The target was TsaE, a tRNA threonylcarbamoyladenosine biosynthesis protein from a Tissierellia bacterium: MLAKTLEDTKKIAQMYAEENIPVLALLGEMGSGKTTFAQYYAKALGVEDDVLSPTFSLVREYDTPQGPLYHCDLYRIEDEEELAAMGFEEYFHKGAKLVIEWPQIAQAYLLDAVYLEIKVDEQGHRIFRRQG

The starting binder was this nanobody: QVQLVESGGGLVQAGGSLRLSCAASGATSSLLNVTWFRQAPGKEREFVAAVFLNIDYTTYLPSVKGRFTISRDNAKNTVYLQMSSLKPEDTAVYYCGGIASRDPSSPSGYSYWGQGTQVTVSS

Co-folded model of the target and the binder:
């Protein structure tokens, strides 16, 4: 799917939010728009612009009408033992949704996740490709 | 258990090329991805490139995109990092790391690291 504008990205995020996906893993290079997509996705799930105190520096929790949404950015995590030490598996409970940037380190937790790849083309447009 | 062994490092002139290898052995069917990192003296470890082994996805540090290519040879259980147009700032110890599943009942996996291979780019 091609997004030429931020409004196109917002519409794609709304489509994914309506699908009721428990775990969404975002693939893309730095600067591809993963965080922008995740923000639109959270808003489409009903997150208001609340600032929540993070329990962990790498995970942000938001309330939605359907339960919590955890937005994770795992870029700075260097190995799986760090994930285990922070109790990462506890976020995978009933009623929770996750959107995860930089999923490589957590891939063992994400075998059933929906993977969405975000690419930037030569013109700076975003191409969204569902994997797996 | 999975073991990862890097090779192919060395001294090269600026503008030159090297190919690094990350040879995997042991329970290699449990590997989910392989990632190359690098670390220069006094600096934090830096992501370079990754390949997922069970989906069609590769990704690169922006400063190496177009110069470095990650690839795999499944018959040899080896992941390669082809480095071209090398610059002095690419000088570092290069490590391959991997994430593997433990077993189907475990929510977590394992991280494996190689010993590193030195790449030195002279001006």

The site ran from a strand surface on the target (L27, Y115, E117), across Q104 to Y109, to an acidic patch (E78, D79, E80). The nanobody's CDR2 covered the strands, CDR1 met target Q107, and CDR3 reached the acidic side. Numbering is sequential along each chain, not an antibody scheme. All structures and effects reported here were computed, not measured.

## Mutant 1

D56->Q/Y57->Q/S111->N ranked far below the starting design, the first incumbent, for predicted binding. No reliable pose emerged. Binder Y57 had packed against target L27 and E117 and hydrogen-bonded to the G28 backbone. Glutamine lacks that broad ring, a plausible cost, though the replacements also touched binder contacts with target Q131 and E80.

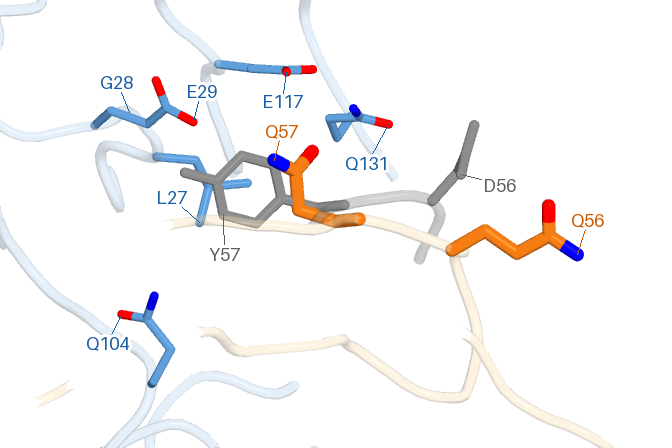
Y57->Q and D56->Q laid onto the earlier pose near target L27, G28, E117 and Q131, with old side chains gray, new ones orange and target residues blue. Throughout, dashed lines are the polar contacts of just the one model drawn; the text goes by what most predictions agree on, which may be fewer bonds.

## Mutant 2

The model said I99->M/P107->Y weakened the interface. Binder I99 had touched target I105, while methionine also reached E80 and A106 through A108. At binder 107, tyrosine traded proline's contact with target E89 for Y109, and binder F52 picked up target P103. The wider contacts don't explain the drop, although losing proline may have loosened CDR3.

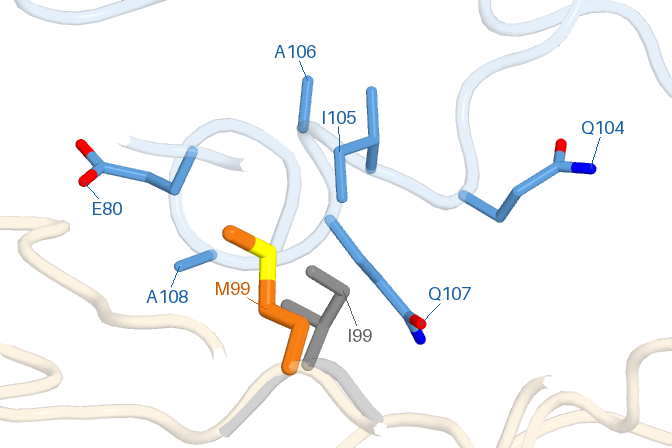
I99->M with target E80, I105, Q107 and A108.

## Mutant 3

Relative to the incumbent, S108->Q/G109->W was expected to bind far worse. Binder S108 had rested against target Y109, and binder G109 had grazed target E80 and A108. The mutant had no dependable pose, so crowding by the two larger side chains is only an inference.

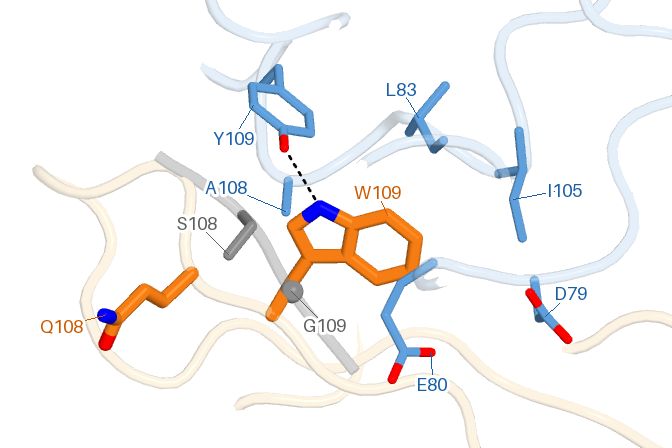
G109->W and S108->Q with target E80, A108 and Y109.

## Mutant 4

For Y57->R/P107->L, the predicted verdict was strongly destabilizing. Arginine might seem a good partner for target E117, but it gave up the ring that also covered target L27. Binder P107, which had lain against target E89, changed too, and without a trustworthy pose I couldn't separate the effects.

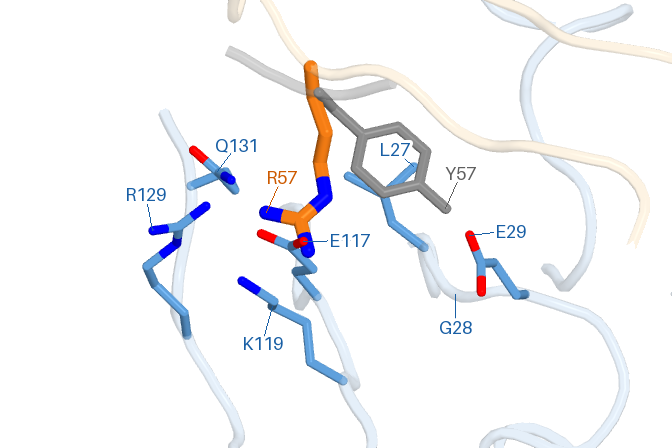
Y57->R laid onto the earlier pose near target L27, G28 and E117.

## Mutant 5

As far as modelled binding went, L32->S/F52->L/I55->V was highly detrimental. Binder L32 had packed against target Q107, A108 and L111, F52 against target L27, Q104 and Q107, and I55 against target Y115. Shrinking all three probably removed too much nonpolar surface, and the model could not place the nanobody convincingly.

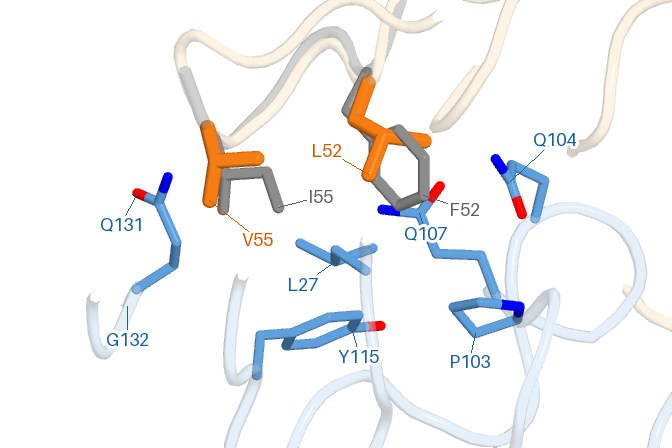
F52->L and I55->V laid onto the earlier pose near target L27, Q104, Q107 and Y115.

## Mutant 6

Benchmarked against the incumbent, N33->L/D56->G/S111->Y ranked much lower for predicted binding, with no settled pose. Binder N33 had hydrogen-bonded to target Q107 and the Q104 backbone, which a leucine side chain cannot do. Tyrosine also put a large ring where binder S111 had fitted against target D79 and the E80 backbone. Either could have hurt, as could glycine's flexibility.

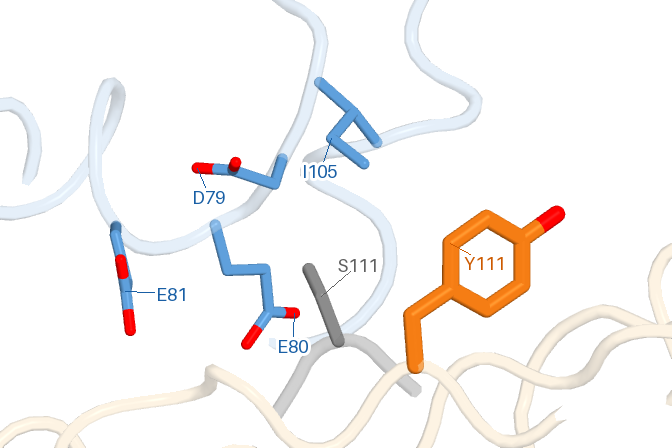
S111->Y with target D79, E80 and I105.

## Mutant 7

According to the model, L32->V/Y57->F/G109->F greatly weakened the interface, leaving its geometry uncertain. Phenylalanine kept the ring at binder 57 but lost the hydroxyl, the likely partner of the target G28 backbone. That didn't establish the hydroxyl as essential, because binder 32 also shrank beside target L111 and binder 109 gained a ring.

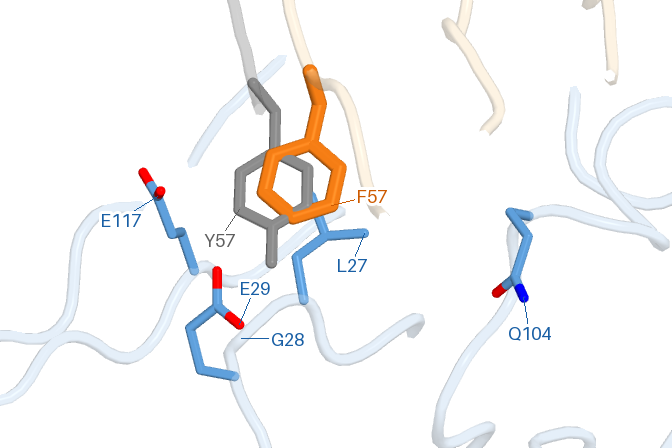
Y57->F with target L27, G28 and E117.

## Mutant 8

F52->R/T59->W/P107->S was predicted to bind far more weakly than the incumbent. Arginine brought charge to where binder F52 had covered target L27, and tryptophan added bulk where binder T59 had only brushed target G28, E29 and Q104. Both looked like awkward fits, and CDR3 lost its proline, but there was no credible pose to check.

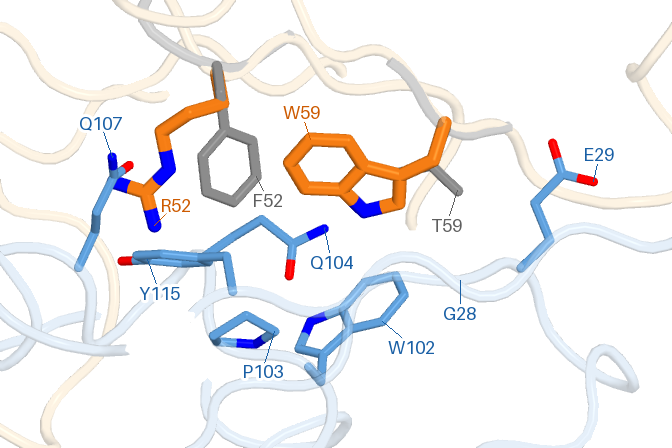
F52->R and T59->W laid onto the earlier pose near target G28, E29, Q104 and Q107.

## Mutant 9

The computed verdict on T59->N/I99->L/G109->Y was severely destabilizing, again without a usable pose. Leucine preserved the nonpolar character of binder 99 beside target I105, and asparagine was a modest change. I suspected binder 109, since every aromatic placed there had come with a large drop, though always alongside other replacements.

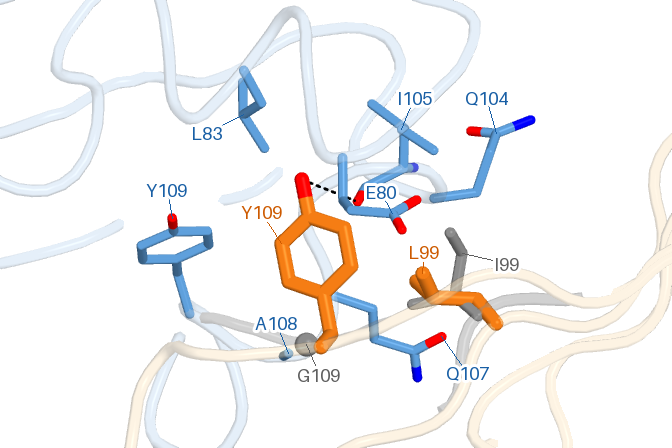
I99->L and G109->Y with target E80, I105, A108 and Y109.

## Mutant 10

For predicted binding, F52->Q/I99->V was very harmful. Binder 52 lost the ring that had spanned target L27, Q104 and Q107, while valine shortened the side chain facing target I105. The pose was unresolved, as with leucine and arginine at 52, consistent with a need for an aromatic there.

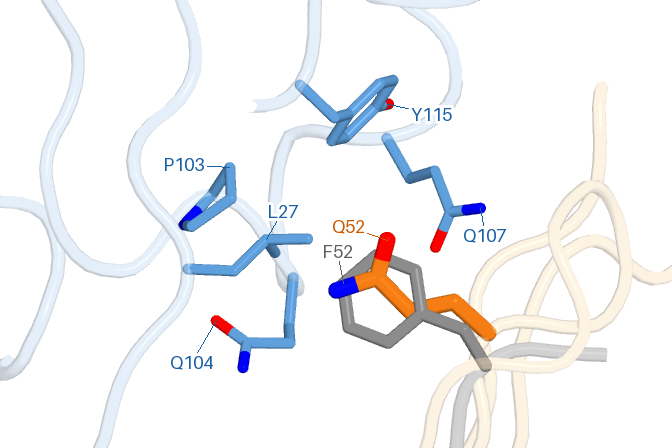
F52->Q with target L27, Q104 and Q107.

## Mutant 11

D56->I/I99->L/S108->N ranked above the incumbent for predicted binding and took its place. Binder L99 kept the contact with target I105 and added E80 and Q107. Binder I56 retained the hydrogen bond to target Q131, which used the binder's backbone, while binder N108 made only glancing contacts where serine had packed against target Y109.

Elsewhere, binder F37 and W113 settled against target E78, W113 hydrogen-bonded to target D79, and binder P107 left target E89. Leucine may have seated this side better, but no replacement was isolated. Its presence here suggested that mutant 9 had suffered from its other changes.

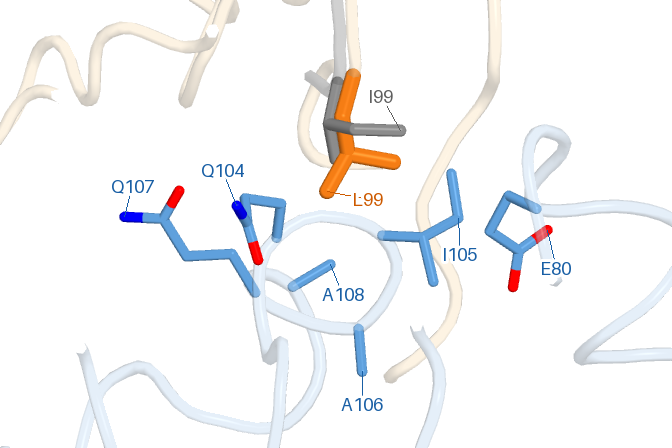
I99->L with target E80, I105 and Q107.

## Mutant 12

The model had L99->A/P107->G/N108->S weakening the new incumbent's interface drastically, with no clear pose. Alanine was probably too short to match binder L99's reach to target E80, I105 and Q107. Glycine removed the proline ring lying against target Y109 and may have made CDR3 floppier. Serine merely restored the original binder 108.

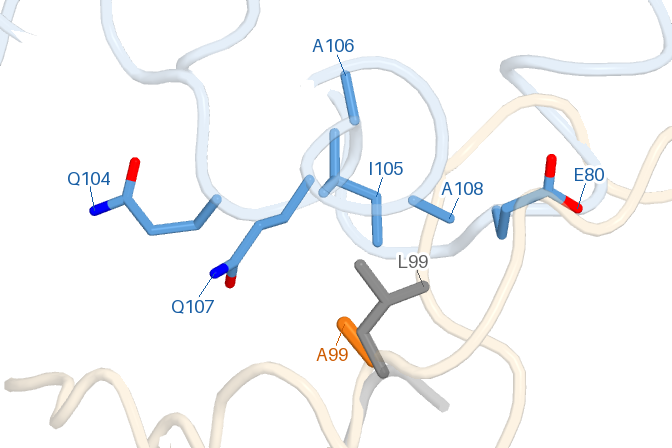
L99->A laid onto the earlier pose near target E80, I105 and Q107.

## Mutant 13

Compared with the incumbent, G109->S/Y110->F/S111->V was expected to bind much worse. Binder G109 and Y110 had only skimmed target E80, but binder S111 had hydrogen-bonded to its backbone, and valine has no hydroxyl to offer. Even serine might also disturb a turn built around glycine. No firm pose was available to test either idea.

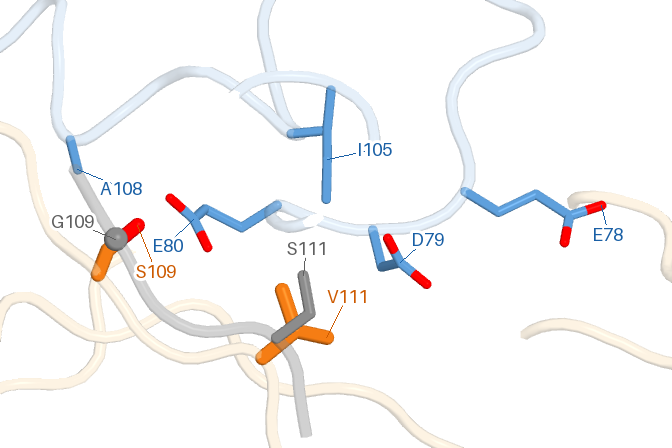
S111->V and G109->S with target D79, E80 and A108.

## Mutant 14

I56->D/L99->I/D103->P came out as destabilizing in the prediction. Restored binder I99 touched only target I105, and neither binder D56 nor P103 held a lasting contact. Binder F37 and W113 lost their packing against target E78, and binder S111 lost target D79 while gaining a backbone hydrogen bond to E80. This supported a benefit from the nonpolar 56 and L99 together, although the new proline clouded the comparison.

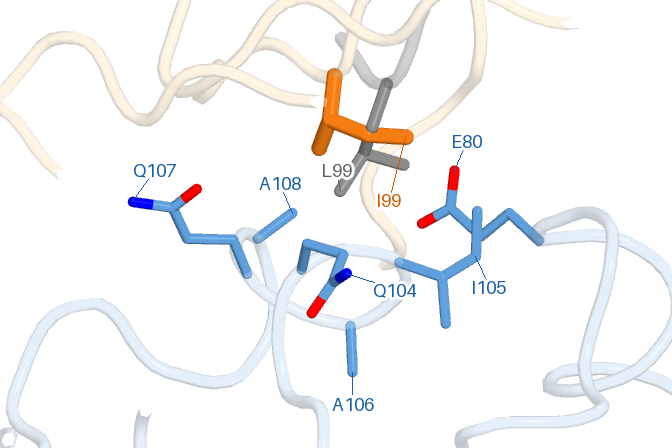
L99->I with target E80, I105 and Q107.

## Mutant 15

In terms of modelled binding, I56->V/N108->G was beneficial, and it became the incumbent. The backbone of binder V56 bonded to target R129 as well as Q131. Binder G108 still only grazed the target, but binder R102 gained a salt bridge to target E80 and binder P107 regained target E89. Glycine may have let CDR3 adjust, though valine could share the credit.

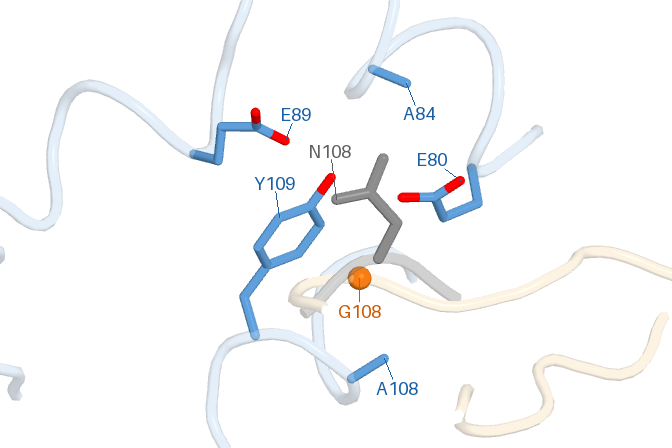
N108->G with target E80, E89, A108 and Y109.

## What the target favored

The best design overall carried D56->V/I99->L/S108->G and ranked above the start, with a predicted interface of moderate confidence: QVQLVESGGGLVQAGGSLRLSCAASGATSSLLNVTWFRQAPGKEREFVAAVFLNIVYTTYLPSVKGRFTISRDNAKNTVYLQMSSLKPEDTAVYYCGGLASRDPSSPGGYSYWGQGTQVTVSS

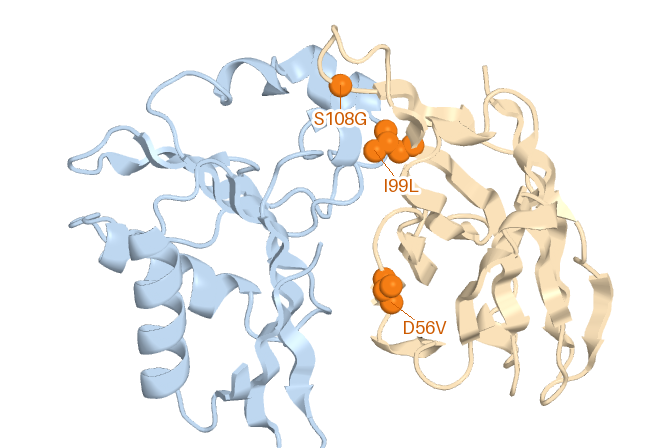
The final complex, with the target pale blue, the binder pale orange and side chains that differ from the start as orange spheres.

Every mutant combined replacements, so these preferences are inferences. The predictions favored aromatics at binder 52 and 57 over target L27, with nonpolar L32 and I55 meeting target L111 and Y115. Binder N33 and N54 supplied hydrogen bonds to target Q107, and leucine suited binder 99 beside target I105. Binder 56 bonded through its backbone and did well as valine or isoleucine.

The target's acidic residues were met by positive or hydrogen-bonding partners: binder R45 at E78, R102 at E80, K65 at E29, W113 at D79 and the small S111 at the E80 backbone. Binder F37 added packing against target E78. In CDR3, the predictions favored proline at 107 followed by glycines at 108 and 109.

They argued against shrinking the nonpolar contacts, putting polar or charged side chains in place of the CDR2 rings, and adding bulk at binder 109 or 111.